Researcher: The target is a DUF488 domain-containing protein: MDDAVRVRRVYDPPEEVDGTRVLVDRLWPRGISKERAAVDVWAKDVTPSKELRSWYHQDPEGRHDGFVDRYRTELGDPAHTRAVDELAGLLGAGGPVTLVTAVKDVADSHVPVLVDHLEHLARRR

The starting nanobody is: QVQLQESGGGLVQPGGSLRLSCAASGFTISDAYMSWVRQAPGEGREWVSYISIVQLLTYYARSVKGRFTIARDNVKNTLYLLMDSLKSDDTAVYYCARLARPYIEWSNVDHWGQGTQVTVSS

Folding the sequences together gives this model.
């Protein structure tokens, strides 16, 4: 059984192997409808806070490591915990789950931090 | 005190539709993790669908995705399963179930309904 979380860009064509497609961006992606994106769930409440996003965007190059640390901390706070637990529970359902995002550079985004956190929680079941 | 009562099952031809209802009492359905489970004759139980609290996250078994829809009516304190494009393989007793935690595991089910029979036959 594959417990790994798949990640794709929301603009990539949906595939049957995607299973449940979960959008992990705070804003709906520009230029694509819900039907065309084949988004099953919009998990807004697992995304970085407005404060963290504003802080990061003042100096993305200098603040990336700080962003990663702060977002990891946010994922454990009361504002995020229930939503994160619900998403982690979905990973254990036995069907594939794919996180989708509009972010161009996924590797430098919030998504790897979220994936690491979710996989850790799912393994602790 | 907590009770779950399913209804809306019946006999339907392939390609048909049904709406199952699960009336909840003793708790507020919008505060609970809710699911539909089915069991065909001679087979084990199978998770059909699930709906969470905070993000209204939904799960569907691969065999029903795109055909079935889980929904809540908070005014009526009722869970629904809207079933379209029914196939003979969907024949089963359908149960609504409440989960204590957002993990889709049998050990987390804290209440079961009595079940409603769905039979898809030509």
């Amino acid at each position: 059984m594959d417990d790994a979380v798949r990640v794709r860009r929301v603009y990539d064509p949906p595939e049957e192997v995607d299973g449940t497609r979960v959008l992990v961006d705070r804003l709906w992606p520009r230029g694509i409808s819900k039907e065309r994106a084949a988004v099953d769930v919009w998990a807004k409440d697992v995304t970085p806070s407005k404060e963290l996003r504003s802080w990061y965007h003042q100096d993305p190059e200098g603040r990336h490591d700080g962003f990663v640390d702060r977002y990891r901390t946010e994922l454990g706070d009361p504002a995020h915990t229930r939503a994160v637990d619900e998403l982690a529970g979905l990973l254990g359902a036995g069907g594939p789950v794919t996180l989708v995002t509009a972010v161009k550079d996924v590797a430098d985004s919030h998504v790897p931090v979220l994936v690491d956190h979710l996989e850790h929680l799912a393994r602790r079941r | 005190q907590v009770q779950l009562q399913e209804s809306g099952g019946g006999l339907v031809q392939p390609g048909g539709s049904l709406r199952l209802s699960c009336a909840a009492s003793g708790f507020t359905i919008s505060d609970a993790y809710m699911s539909w489970v089915r069991q065909a004759p001679g087979e084990g139980r199978e998770w059909v669908s699930y709906i969470s609290i905070v993000q209204l996250l939904t799960y569907y078994a691969r065999s029903v995705k795109g055909r079935f829809t889980i929904a809540r009516d908070n005014v009526k304190n009722t869970l629904y399963l809207l079933m379209d494009s029914l196939k003979s393989d969907d024949t089963a007793v359908y149960y609504c179930a409440r989960l204590a935690r957002p993990y889709i595991e049998w050990s987390n089910v804290d209440h079961w309904g009595q079940g409603t029979q769905v039979t898809v036959s030509s």

How does it sit on the target?

Modeller: All structures and outcomes here are computed predictions, with nothing measured in a lab. Numbering runs sequentially along each chain and follows no antibody scheme.

The nanobody lies against a helical stretch of the target, from R82 to A93. Its CDR2 loop surrounds target E86, making hydrogen bonds through S52 and the backbone of I53, V54 and Q55, while Y33 of CDR1 rests against the same glutamate. CDR3 also meets this stretch and reaches target R125, in a loop.

Researcher: What does V54K do in the binder's CDR2?

Modeller: It is predicted to be deleterious. Valine sits against target R82 and E86, whereas the lysine mutant has no reliable placement. A positive charge beside R82 may be the difficulty.

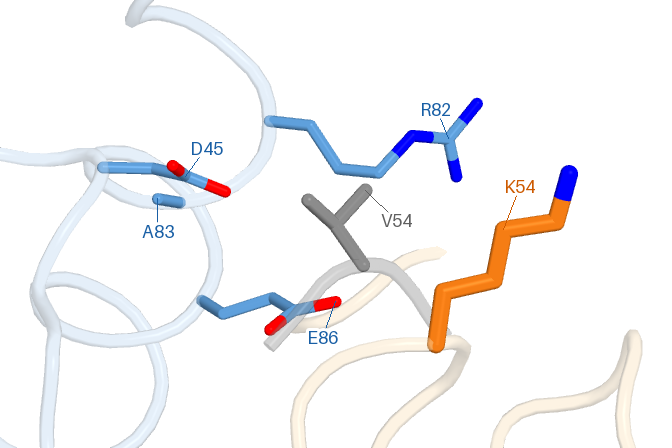
V54K is shown with the old side chain in gray, the new one in orange, and target D45, R82, A83 and E86 in blue. These views use one predicted model apiece and draw its polar contacts as dashes; only those that persist from model to model count as bonds in the text.

Researcher: And I104H, in CDR3?

Modeller: This mutation is also predicted to be deleterious. Isoleucine touches target A93, and with histidine the binding arrangement becomes uncertain. A more polar ring may suit that small nonpolar residue less well.

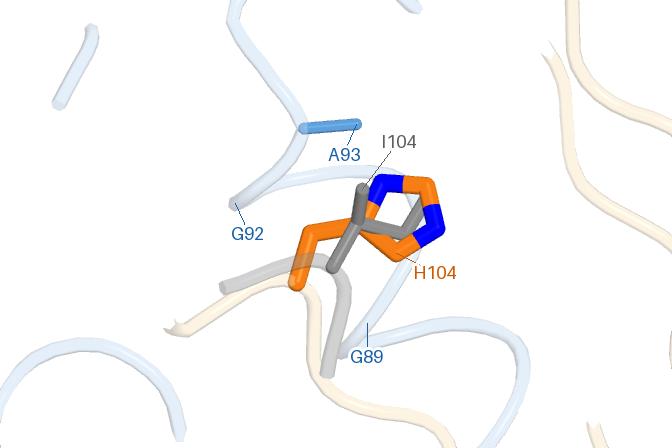
I104H is shown with target G89, G92 and A93.

Researcher: What about S52K, in CDR2?

Modeller: A deleterious effect is predicted. Serine hydrogen-bonds to target E86, and although lysine could in principle pair with glutamate, no dependable complex emerges. The long side chain probably lacks room.

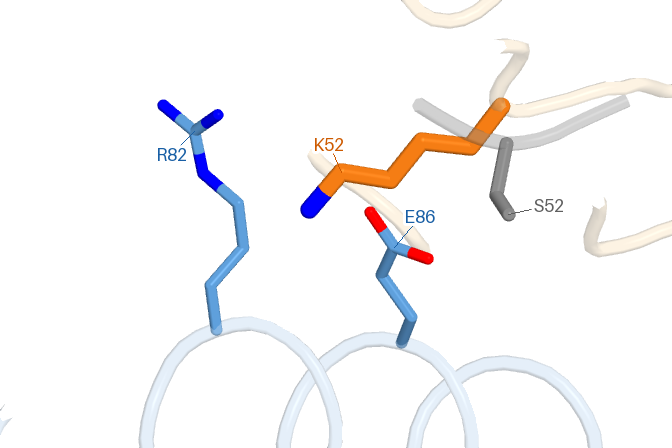
S52K is laid onto the earlier design's pose, with target R82 and E86.

Researcher: How does Y59V fare, further along CDR2?

Modeller: It is predicted to be neutral, so tyrosine stays. The ring rests on target A93, while valine only grazes L90 and A93. Binder framework residue K65 also loses its salt bridge to target D40. Neither the ring nor that bridge appears essential.

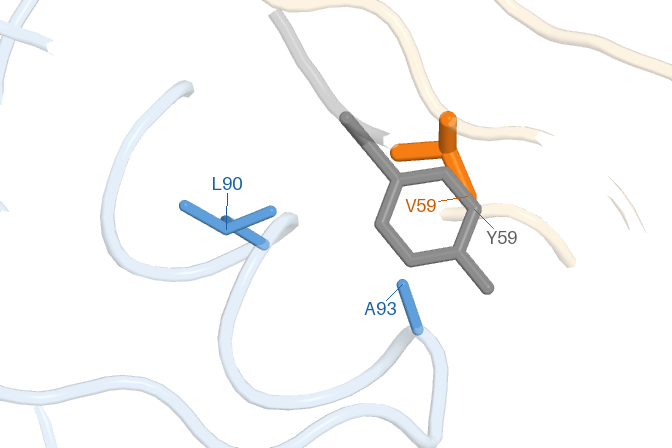
Y59V is shown with target L90 and A93.

Researcher: What happens with P102N, in CDR3?

Modeller: The prediction is deleterious. Proline lies against target D85 and E86, but the asparagine mutant cannot be placed with confidence. Proline's ring restricts the backbone, which may hold CDR3 in a shape that fits the helix.

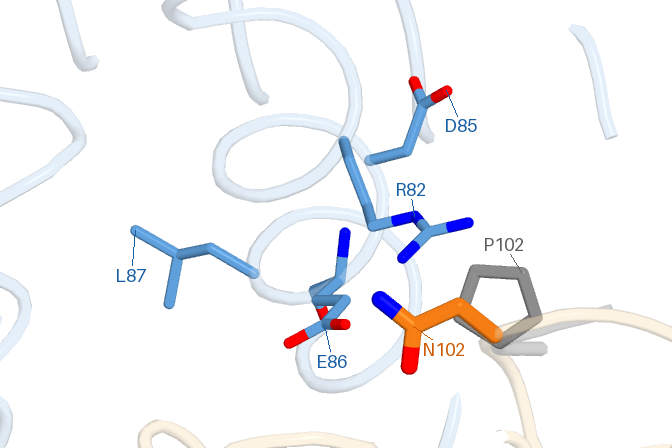
P102N is laid onto the earlier design's pose, with target R82, D85, E86 and L87.

Researcher: And S52T?

Modeller: That is predicted to be neutral, and serine is retained. Threonine keeps the contact and hydrogen bond with target E86, suggesting that either small hydroxyl side chain serves. Binder K65 loses its hydrogen bond to the backbone of target G19, with no evident cost.

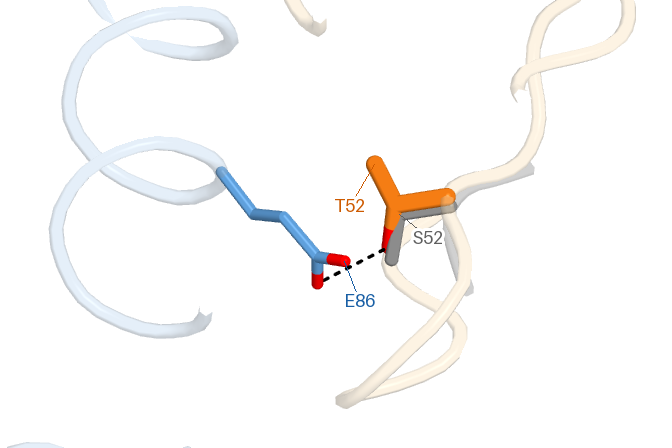
S52T is shown with target E86.

Researcher: What does L57I do in CDR2?

Modeller: It is predicted to be beneficial, and this mutant becomes the working design. Both isomers touch target V41 and E86, but isoleucine trades L87 for L90. Branching closer to the backbone may fit this largely hydrophobic surface better. The gain comes even though binder K65 loses both its links, to target G19 and D40.

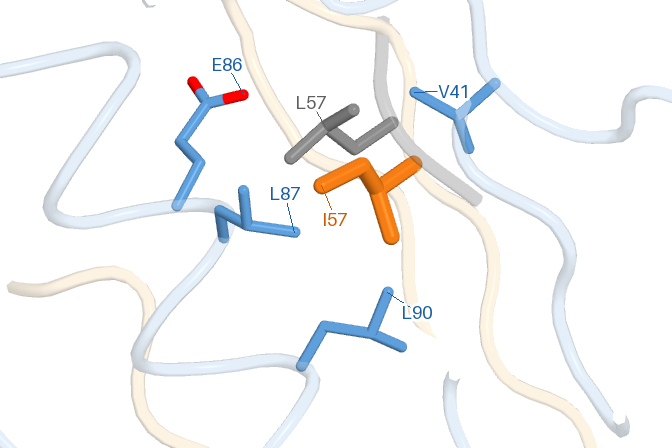
L57I is shown with target V41, E86, L87 and L90.

Researcher: What if Q55M is added in the same loop?

Modeller: A beneficial effect is predicted, making the working design Q55M/L57I. Glutamine touches target A43 and A83 and hydrogen-bonds to the A83 backbone. Methionine gives up that bond but keeps both contacts, adds packing against V41, E86 and L87, and preserves the backbone bond to E86. Filling this mostly nonpolar patch seems to outweigh the lost polar link.

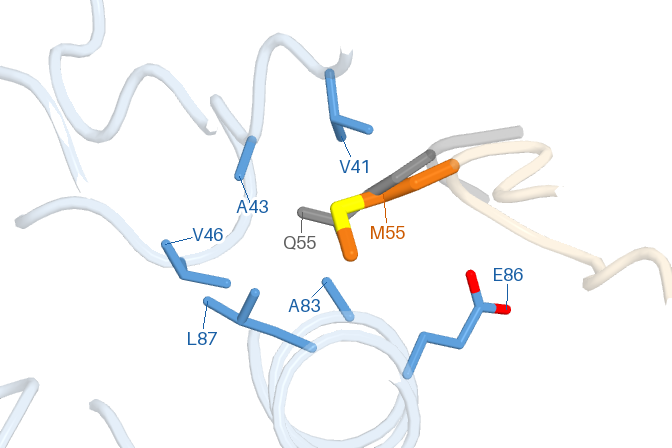
Q55M is shown with target V41, A43, V46, A83, E86 and L87.

Researcher: How about Y59I?

Modeller: This is predicted to be beneficial and joins the working design. The contact moves from target A93 to L90. Isoleucine is a carbon longer than valine, which may let it settle on the leucine that valine only brushed, although the two mutations sit in different backgrounds.

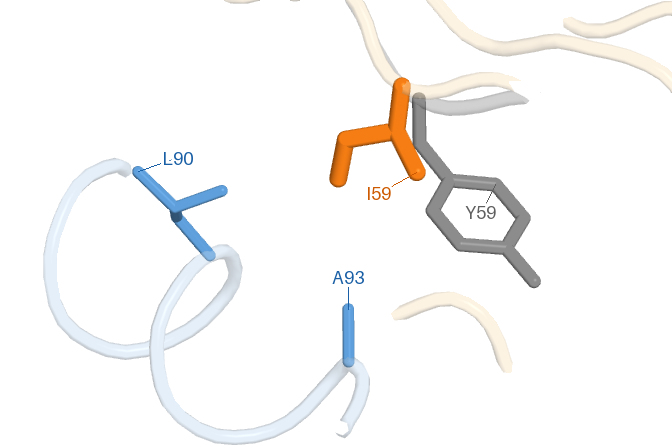
Y59I is shown with target L90 and A93.

Researcher: What does P102G do to that design?

Modeller: It is predicted to be strongly deleterious. Proline's packing against target D85 and E86 dwindles to glancing contact with those residues and G89. Binder Y33 gains a hydrogen bond to target E86, and binder R101 a salt bridge to target D85, yet these do not compensate. As with asparagine, the ring's shape and rigidity are probably missed.

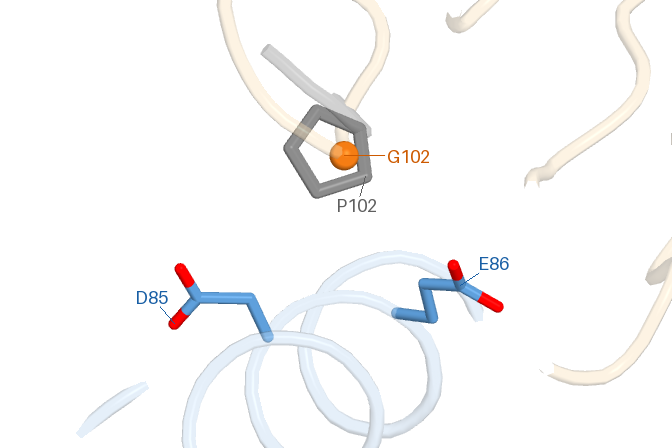
P102G is shown with target D85 and E86.

Researcher: And V54R?

Modeller: The predicted effect is strongly deleterious. Valine's fit against target R82 and E86 gives way to a complex too uncertain to interpret. Together with the lysine mutant, this suggests that long, positive side chains are unsuitable here, though size and charge cannot be separated.

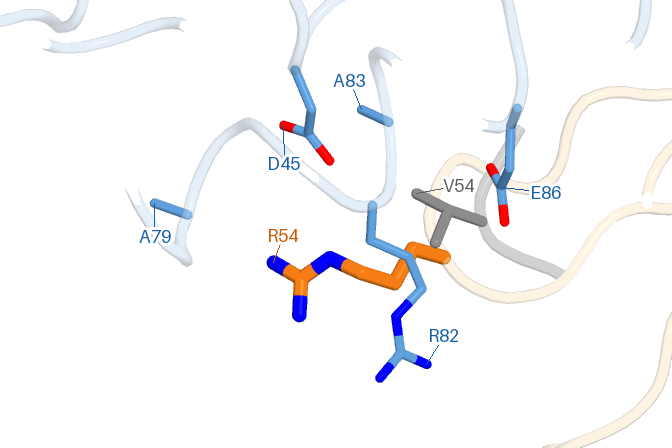
V54R is shown with target D45, A79, R82, A83 and E86.

Researcher: What comes of I57W?

Modeller: It too is predicted to be strongly deleterious. Tryptophan still meets target V41 and L90, but exchanges E86 for T20. Its neighbours also suffer: binder M55 loses target A83, and binder I59 loses target L90. The bulky ring probably disturbs how CDR2 seats.

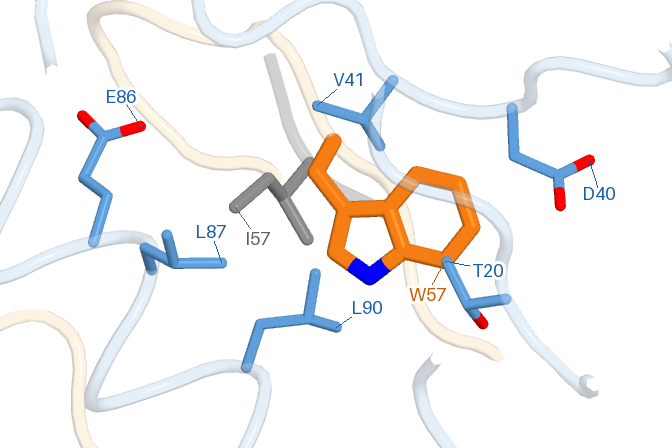
I57W is shown with target T20, D40, V41, E86, L87 and L90.

Researcher: How does E105D fare, in CDR3?

Modeller: The prediction is neutral, so glutamate stays. It forms a salt bridge with target R125, while the shorter aspartate makes no consistent contact with the target. That bridge apparently contributes little.

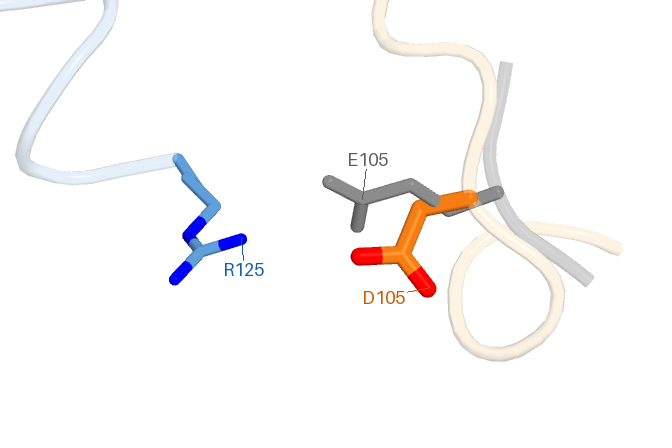
E105D is shown with target R125.

Researcher: And nearby Y103F?

Modeller: This is likewise predicted to be neutral and is not carried forward. Both rings lie against target A88, G89 and R125, so the tyrosine hydroxyl seems dispensable.

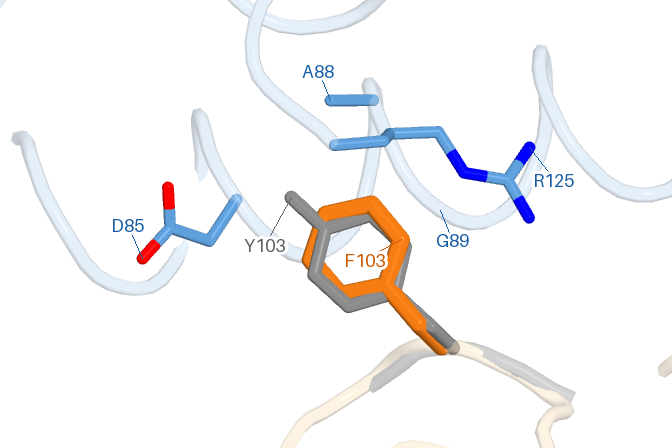
Y103F is shown with target D85, A88, G89 and R125.

Researcher: What about M55A?

Modeller: It is predicted to be deleterious. Alanine keeps the backbone hydrogen bond to target E86 but loses methionine's packing against V41, A43, A83, E86 and L87. Binder V54 also shifts its packing from target E86 to D45. This supports the idea that position 55 needs reach as well as hydrophobicity.

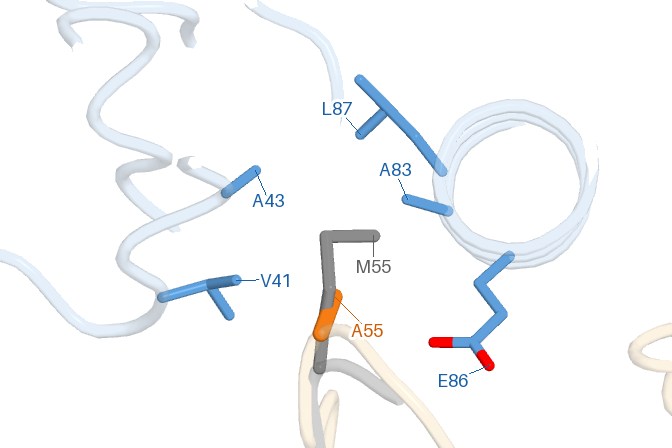
M55A is shown with target V41, A43, A83, E86 and L87.

Researcher: Which design comes out best overall?

Modeller: Q55M/L57I/Y59I is predicted to be far better than the start, and its interface is modelled with confidence. Its sequence is: QVQLQESGGGLVQPGGSLRLSCAASGFTISDAYMSWVRQAPGEGREWVSYISIVMLITIYARSVKGRFTIARDNVKNTLYLLMDSLKSDDTAVYYCARLARPYIEWSNVDHWGQGTQVTVSS

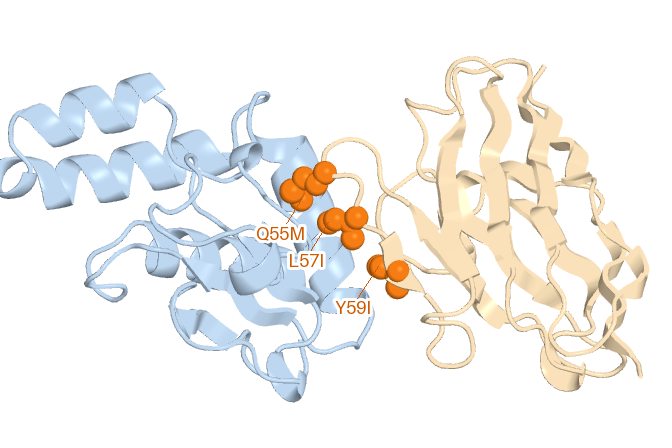
The whole final complex is shown with the target in pale blue, the binder in pale orange, and the Q55M/L57I/Y59I side chains as orange spheres.

Researcher: So what does this target want from a binder?

Modeller: The predictions favor a CDR2 that holds target E86 through the backbone of binder positions 53 to 55 and a small hydroxyl side chain at 52, with compact valine at 54. Beside that anchor, they favor well-fitted hydrophobic side chains: methionine at 55 to reach target V41, A43, A83 and L87, and isoleucines at 57 and 59 to meet target L90. In CDR3, they favor keeping proline at 102 and isoleucine at 104, with either tyrosine or phenylalanine at 103. The salt bridges from binder K65 and E105 appear to matter little.

The changes they disfavor in the binder are lysine at 52, long positive side chains at 54, trimming 55 to alanine, bulky tryptophan at 57, giving up proline at 102, and histidine at 104.